The target was methylated-DNA--[protein]-cysteine S-methyltransferase from Verrucomicrobiota.

Target sequence: MLCYDTYVLGNLTCTYVFTDVGLVSFEPEAKATKWRPSADWRRRLDDHFSGKSKLTDFDMAGTAFQKTVWRAIADIPRGETRTYTELAQIVGKPKAARAVASACAQNPLLFVIPCHRVVAKHGLGGYKYGTALKQQLLEQELC

Starting nanobody, numbered sequentially along the chain: DVQLQASGGGSVQAGGSLRLSCVASQNNINFFSLGWYRQVPGSQRERVALILLGKISYAGSVEGRFTISRDNAKNSIYLQMNNLKPEDSAVYYCRASSKTEYWGQGTQVTVSS

Structure prediction before any mutation:
Amino acid sequence: MLCYDTYVLGNLTCTYVFTDVGLVSFEPEAKATKWRPSADWRRRLDDHFSGKSKLTDFDMAGTAFQKTVWRAIADIPRGETRTYTELAQIVGKPKAARAVASACAQNPLLFVIPCHRVVAKHGLGGYKYGTALKQQLLEQELC
Amino acid sequence: DVQLQASGGGSVQAGGSLRLSCVASQNNINFFSLGWYRQVPGSQRERVALILLGKISYAGSVEGRFTISRDNAKNSIYLQMNNLKPEDSAVYYCRASSKTEYWGQGTQVTVSS
Repeated sequence: MLCYDTYVLGNLTCTYVFTDVGLVSFEPEAKATKWRPSADWRRRLDDHFSGKSKLTDFDMAGTAFQKTVWRAIADIPRGETRTYTELAQIVGKPKAARAVASACAQNPLLFVIPCHRVVAKHGLGGYKYGTALKQQLLEQELC
Repeated sequence: DVQLQASGGGSVQAGGSLRLSCVASQNNINFFSLGWYRQVPGSQRERVALILLGKISYAGSVEGRFTISRDNAKNSIYLQMNNLKPEDSAVYYCRASSKTEYWGQGTQVTVSS
């Protein structure tokens, strides 16, 4: 059964969807969905974003490769980065850096899967919401 | 689409205070970040204060003296500037960023020694 709620990150209202397995989507838009409203995940998100605990329960739609990449991204600590090439090696597909970058662009769990922490060898690389935001997020995480 | 209107600038002697205001033309627009920037003629705009996902940061030169704040009911952000110095003289711009960035028109702050 699909449930949804909104979550406020300071000045941003997000919408997320979850099941009894885990988090399905987390998006930076305030929107109604047809799913059942449920506040059951609010504390988990509070704990995740405050650093008290880390979310691991995900129910993401995607290929096996995408899910492997997204779970590897979830393990990148705040204040650290990995290159696309390094992630390709971590997931056991060392020649797949381009496919890793494509998986980052398809991230269903914005901020929760911290794809802004995945960078090119010689620069930031791309980001779905612009490289200015990517840089600001990385700078904020170093403080 | 979204318009930002900055106000509250003026002239003040060193050690004085000013409060800048920035009003957005719409509420309900989700922004990733809200901030204040400043520019002197011939230089690039520099970030002074930022709210990013609810976390506040300041440029080192203003930390402890400036405070950014927000009033959702009035659709506004503010910059309280205390203990002003001549080097704080600039045009101050508010900025809001979503998928698109929006800038206020600027408000002049002049600090005399």

All structures and binding effects described here were predicted by computation, and none was measured in a laboratory.

The first round made F31D and L53F in the starting design, which served as the reference. The binder's Phe31, in CDR1, had grazed the target's Asn11 and Leu12, while Leu53, in CDR2, had rested against the target's Leu12 and Phe111. The variant was predicted to bind much more weakly and could not be placed reliably. A charge beside a hydrophobic patch, or a ring too bulky for the leucine's place, may have been responsible.

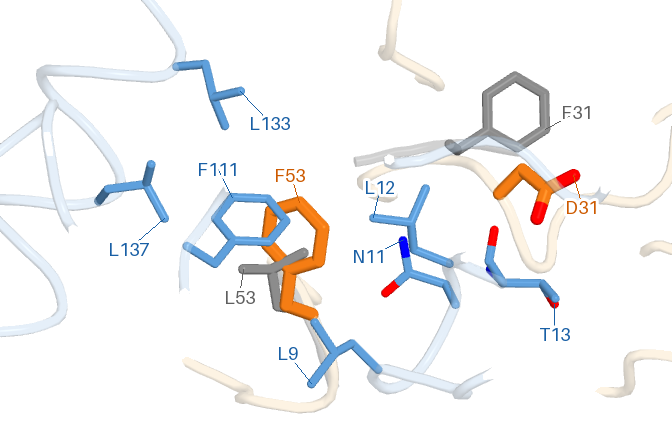
L53F and F31D overlaid on the earlier pose near target Asn11, Leu12 and Phe111, with old side chains gray, new ones orange and target residues blue. Throughout, dashed lines are the polar contacts of just the one model drawn; the text counts only contacts that most of the models share.

Next came I29V, L34T and T100D. Of the original residues, only Leu34 had a steady contact, with the target's Asn11. By the score, the variant was level with the reference, which was retained. Thr34 hydrogen-bonded to that asparagine, Val29 brushed it, and Asp100 found no lasting partner. The binder's Phe31, Lys55 and Arg70 gained hydrogen bonds to the target's backbone, while Asn30 and Arg70 each lost some packing. New hydrogen bonds often only replace those made with water, which may be why they brought no net gain.

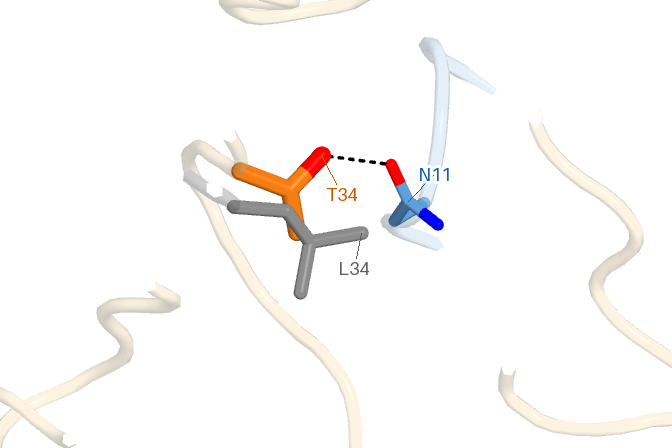
L34T beside target Asn11.

F31L and S33M altered two CDR1 residues with only light contacts, Phe31 at the target's Asn11 and Leu12, and Ser33 at its Gln136. The result was a poorer predicted binder with an uncertain binding mode. Those faint contacts did not explain the loss, although either substitution could have disturbed the shape of the loop.

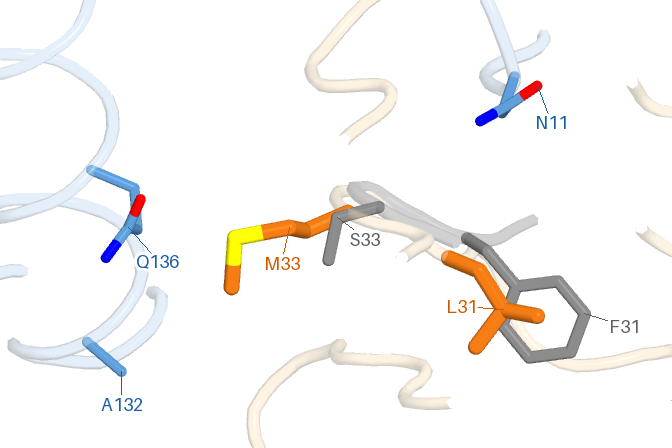
S33M and F31L near target Asn11, Ala132 and Gln136.

Round four combined N30R with L34I. The binder's Asn30 had lain against the target's Leu12 and Thr13 and hydrogen-bonded to the latter's backbone, while Leu34 had touched the target's Asn11. This design was far inferior by the score, and no dependable complex emerged. A short amide suits pairing with a nearby strand, and a long, charged arginine may have been unable to reproduce that geometry, though the isoleucine could also have contributed.

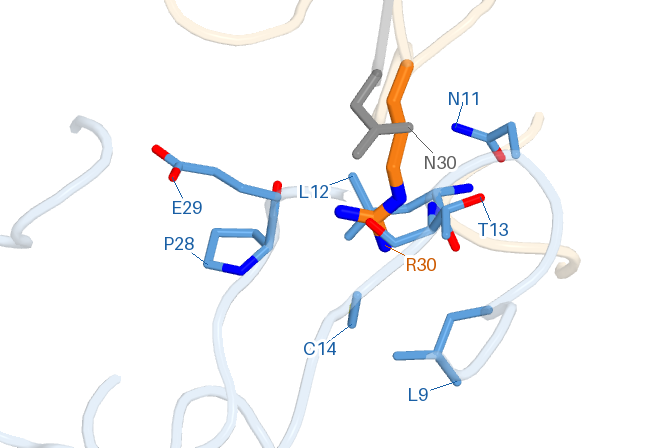
N30R overlaid on the earlier pose near target Leu12, Thr13 and Pro28.

I51N, L53S and K55S all fell in CDR2. Ile51 had skimmed the target's Asn11, Leu53 had covered its Leu12 and Phe111, and Lys55 had leaned on its Gln140, close to the like charge of its Arg78. Binding was predicted to be much weaker, and the orientation was unresolved. Any relief of charge repulsion was probably outweighed by the loss of nonpolar surface, since serine could hardly fill a leucine's space.

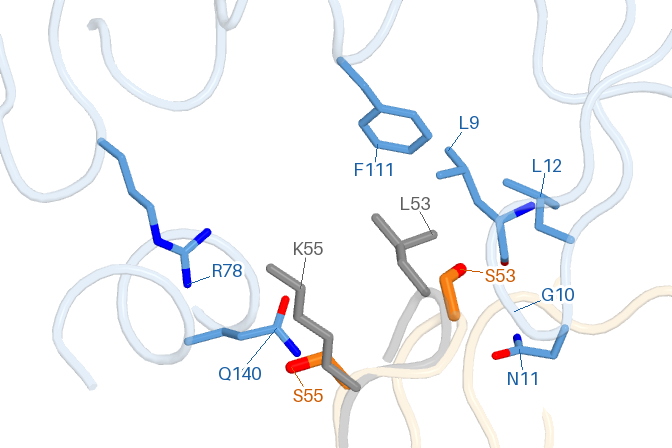
L53S and K55S overlaid on the earlier pose near target Leu12, Arg78, Phe111 and Gln140.

F31M and K55M put methionine at the binder's light contact with the target's Asn11 and Leu12, and at its contact with Gln140 near Arg78. The variant was a far poorer predicted binder, with no trustworthy placement. Methionine kept much of lysine's reach without the charge, so removing the apparent repulsion was again not enough, at least alongside the loss of the binder's Phe31.

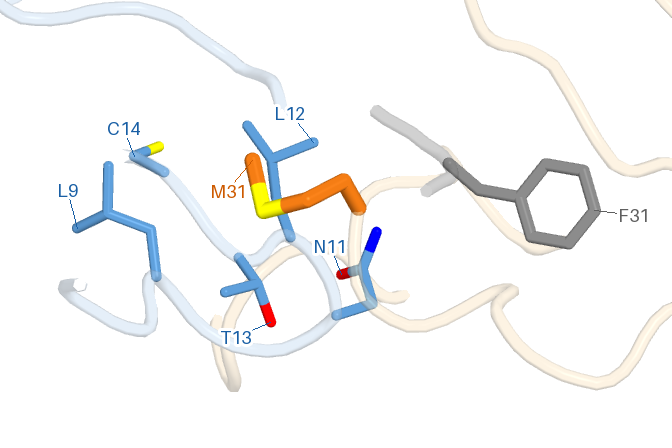
F31M overlaid on the earlier pose near target Asn11, Leu12 and Thr13.

The seventh round introduced N30Y, L50Q and G54H. Asn30 had held the target's Leu12 and Thr13, Leu50 had met its Gln136, and Gly54 had sat lightly against its Leu9, Gly10 and Asn11. The design was predicted to bind far more weakly, and its position on the target was unclear. Rings replacing two small residues may have crowded the approach to this target loop.

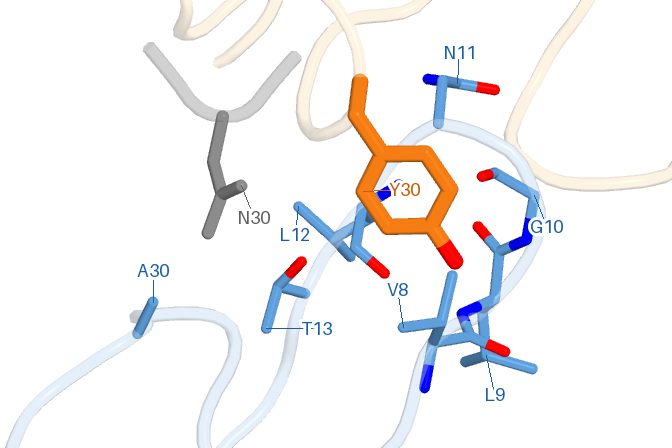
N30Y overlaid on the earlier pose near target Asn11, Leu12 and Thr13.

L34T then returned with S97I and S98T. Leu34 had touched the target's Asn11, whereas neither CDR3 serine had a steady partner. The variant was predicted to bind much more tightly and became the reference, carrying all three substitutions forward. Ile97 settled against the target's helical Ala132, and Thr98 lightly met its Tyr129. Thr34 made no lasting contact this time, and the binder's Leu52 lost a backbone hydrogen bond to the target's Gln140. Burying nonpolar helix surface under the isoleucine was a plausible source of the gain, but no variant tested that substitution alone.

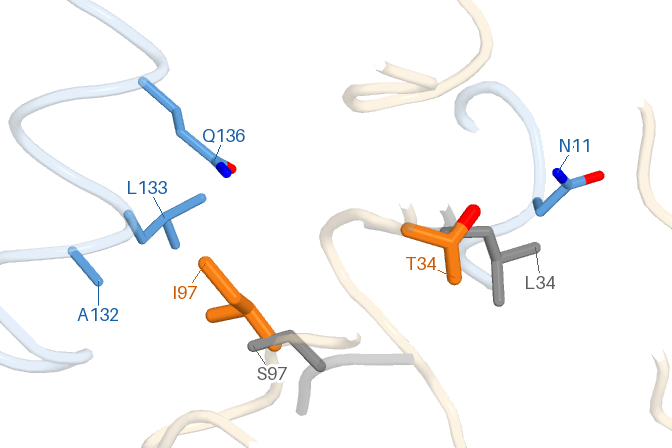
S97I and L34T near target Asn11, Ala132, Leu133 and Gln136.

F31I, F32A and G54Y followed. Phe31 had only brushed the target's Leu12, and Gly54 its Gly10 and Asn11, but Phe32 had nestled among the target's Leu12, Pro28, Leu110, Phe111, Tyr129 and Leu133. By the score, the design was greatly inferior to the new reference. Of those partners, Ala32 kept only Leu133. Ile31 remained peripheral, and Tyr54 reached the target's Tyr7, Leu9 and Phe49. The added contacts apparently could not pay for emptying a hydrophobic pocket.

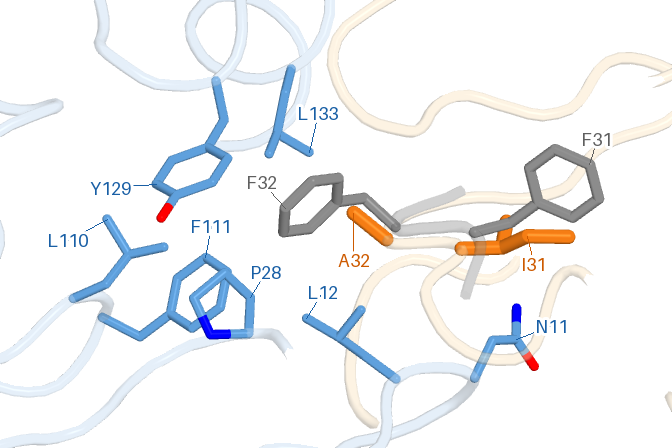
F32A and F31I near target Leu12, Pro28, Phe111, Tyr129 and Leu133.

Round ten paired K55R with the CDR3 substitution R95H. Lys55 had rested on the target's Gln140 near its Arg78, and Arg95 had grazed its Ala132 and Gln136. This was a better predicted binder, and both substitutions passed into the reference. Arg55 kept the lysine's neighbors, including the like charge, while His95 only brushed Gln136. The binder's Leu52 regained its backbone hydrogen bond to the target's Gln140. That bond may have helped, but the side-chain contacts gave little explanation for the improvement.

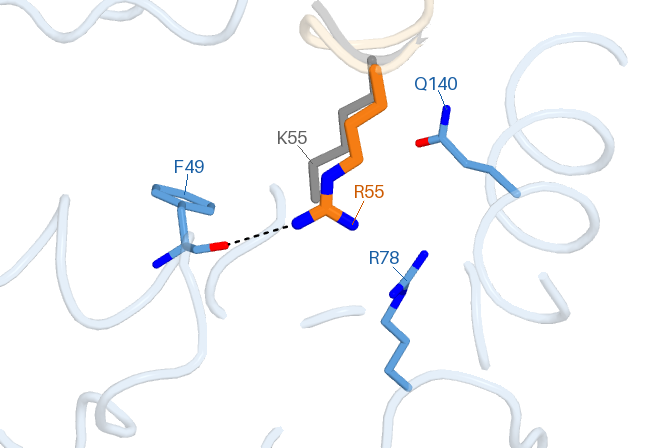
K55R near target Phe49, Arg78 and Gln140.

L53I, G54P and I97S came next. In the reference, Leu53 had contacted the target's Leu12 and Phe111, Gly54 had skirted its Leu9 and Gly10, and Ile97 had covered its Ala132 and Leu133. Predicted binding was far weaker, with no well-defined complex. Restoring serine presumably gave up the helix contact, while a β-branched residue followed by proline could have distorted CDR2.

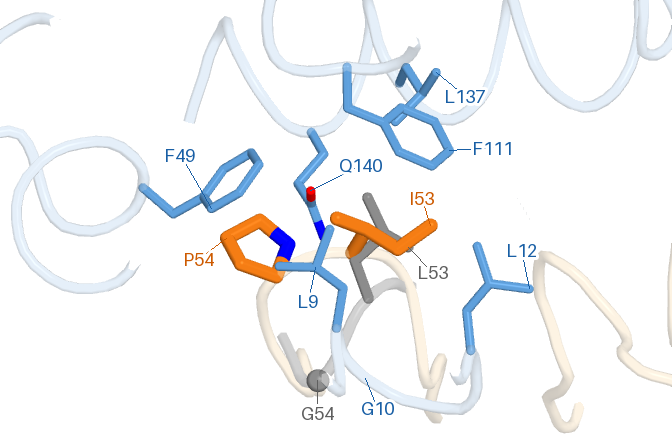
L53I and G54P near target Leu9, Gly10, Leu12 and Phe111.

F32L and L52R changed the binder's pocket-filling phenylalanine and a leucine that had lain along the target's Gln136, Leu137 and Gln140, with a backbone hydrogen bond to the last. The variant was much inferior by the score and could not be positioned with confidence. Leucine probably filled the pocket less fully, and arginine brought a charge to a contact suited to hydrocarbon.

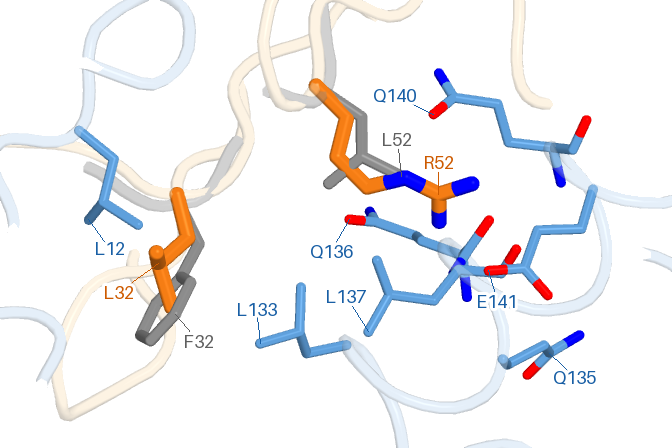
F32L and L52R overlaid on the earlier pose near target Leu12, Leu133, Gln136, Leu137 and Gln140.

F32L was tried again, now with L50D. Phe32 had occupied the hydrophobic pocket, and Leu50 had pressed against the target's Gln136. The design was a much poorer predicted binder. Leu32 still met the target's Leu12, Pro28, Tyr129 and Leu133 but missed Leu110 and Phe111, and Asp50 scarcely reached Gln136. The binder's Asn30 lost its contact with the target's Leu12, while Leu53 gained one with Leu9. Hydrophobicity alone seemed insufficient at position 32, although the aspartate may have shared the cost.

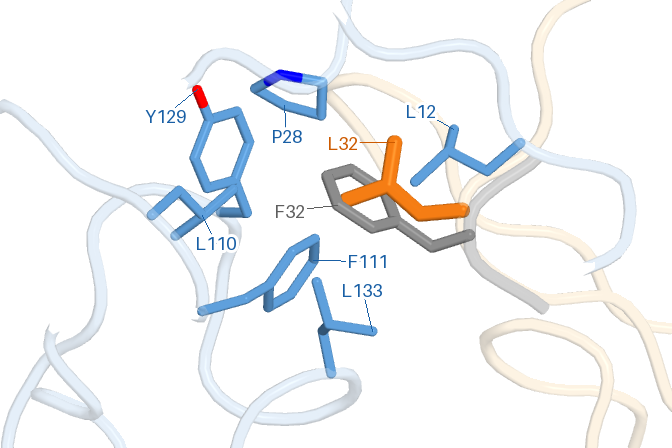
F32L among target Leu12, Pro28, Leu110, Phe111, Tyr129 and Leu133.

The fourteenth round made F32P, L53P and G54F. These replaced the ring in the pocket, the leucine against the target's Leu12 and Phe111, and the glycine beside its Leu9 and Gly10. The variant was predicted to bind much more weakly. Pro32 retained only the target's Leu12, Tyr129 and Leu133, Pro53 met its Leu9, Phe111 and Leu137, and Phe54 spread over Leu9, Phe49, Phe111, His116 and Leu137. The binder gained hydrogen bonds to the target's Asn11, but lost the salt bridge from its Arg47 to the target's Glu139 and some packing at its Asn30 and Leu52. As in round nine, new aromatic contacts at position 54 seemingly failed to offset an underfilled pocket.

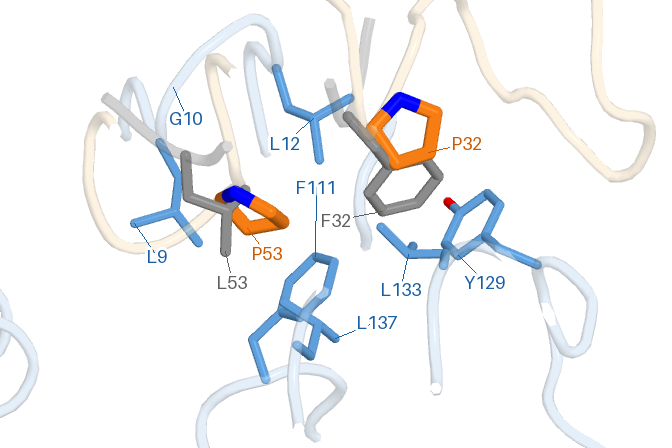
F32P and L53P near target Leu9, Leu12, Phe111, Tyr129 and Leu133.

L52Y and G54L enlarged two CDR2 residues, Leu52 against the target's Gln136, Leu137 and Gln140, and Gly54 at the edge of its Leu9 and Gly10. The score rated the design far inferior, and the modelled arrangement was unreliable. Phe32 was intact here, suggesting that extra bulk in CDR2, or the loss of glycine's flexibility, could be costly in itself.

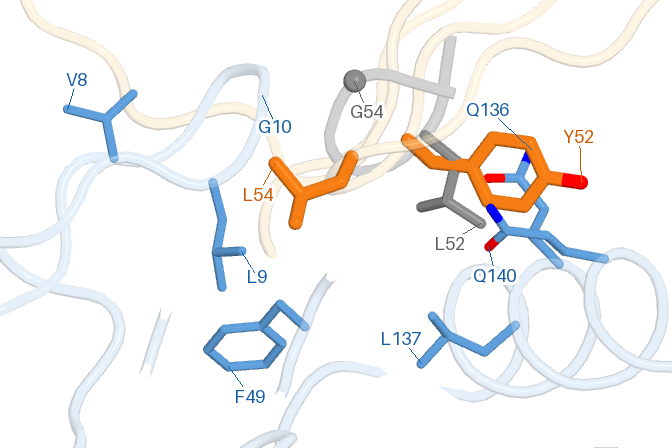
L52Y and G54L near target Leu9, Gly10, Gln136, Leu137 and Gln140.

L50S, L52Q and L53Q made the CDR2 leucines polar. Together they had covered the target's Gln136, Leu137, Gln140, Leu12 and Phe111. The outcome was a far poorer predicted binder without a settled orientation. Although the target presented glutamines here, polar partners apparently did not replace the close nonpolar fit of the leucines.

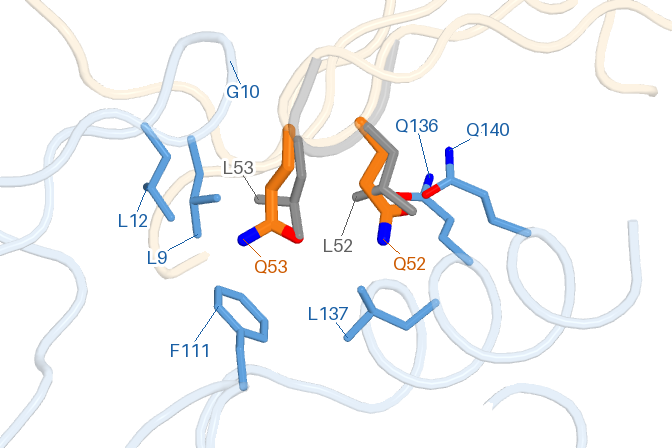
L52Q and L53Q overlaid on the earlier pose near target Leu12, Phe111, Gln136, Leu137 and Gln140.

Round seventeen brought N30L, S33W and G54S. In the reference, Asn30 had hydrogen-bonded to the backbone of the target's Thr13 and Pro28, Ser33 had hydrogen-bonded to its Gln136, and Gly54 had lain lightly by its Leu9 and Gly10. The variant was predicted to bind far more weakly, and no convincing complex was found. Leucine could not make the asparagine's side-chain hydrogen bonds, and tryptophan was probably too large for the serine's place.

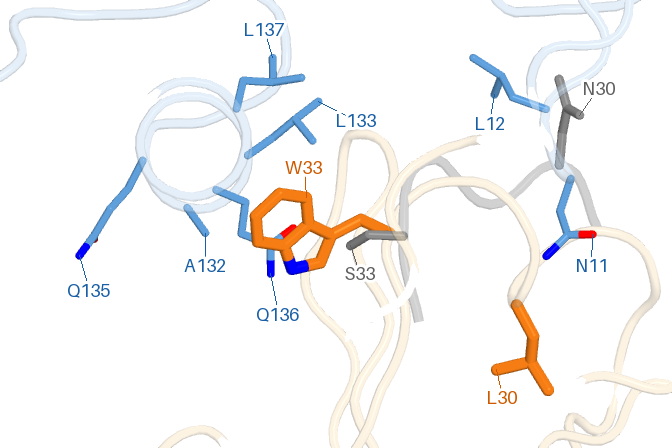
N30L and S33W overlaid on the earlier pose near target Asn11, Leu12, Leu133 and Gln136.

The best design overall was the reference from round ten, carrying L34T, K55R, R95H, S97I and S98T. It was predicted to bind much more tightly than the starting nanobody, and its interface was modelled with confidence.

Final sequence: DVQLQASGGGSVQAGGSLRLSCVASQNNINFFSTGWYRQVPGSQRERVALILLGRISYAGSVEGRFTISRDNAKNSIYLQMNNLKPEDSAVYYCHAITKTEYWGQGTQVTVSS

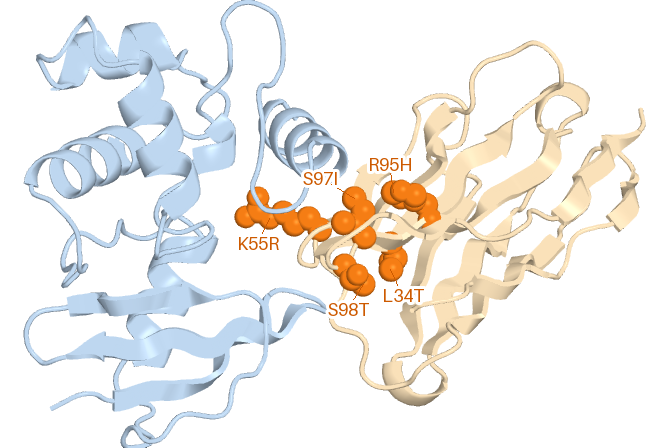
The final complex, with the target pale blue, the binder pale orange and the side chains that differ from the start shown as orange spheres.

The predictions favored a binder built around Phe32, whose ring filled the pocket lined by the target's Leu12, Pro28, Leu110, Phe111, Tyr129 and Leu133. They favored leucines at binder positions 50, 52 and 53, the first two along the target helix bearing Gln136 and Gln140, and the third against its Leu12 and Phe111. A nonpolar Ile97 extended this cover to the target's Ala132 and Leu133. Around that core, the binder's small polar Asn30 bonded to the target's backbone, Ser33 and framework Tyr37 bonded to its Gln136, and framework Arg47 paired with its Glu139. Arginine at binder position 55 was acceptable despite the target's nearby Arg78.

The predictions disfavored smaller residues at binder position 32, polar or bulkier replacements for the CDR2 leucines, and larger side chains at 30 and 33. Every variant that replaced the binder's Phe31 or Gly54 also fared worse, however light their contacts. Because substitutions always came in groups, these preferences remained inferences, but they pointed toward preserving the aromatic anchor and its neighboring loops while adding nonpolar contact from CDR3.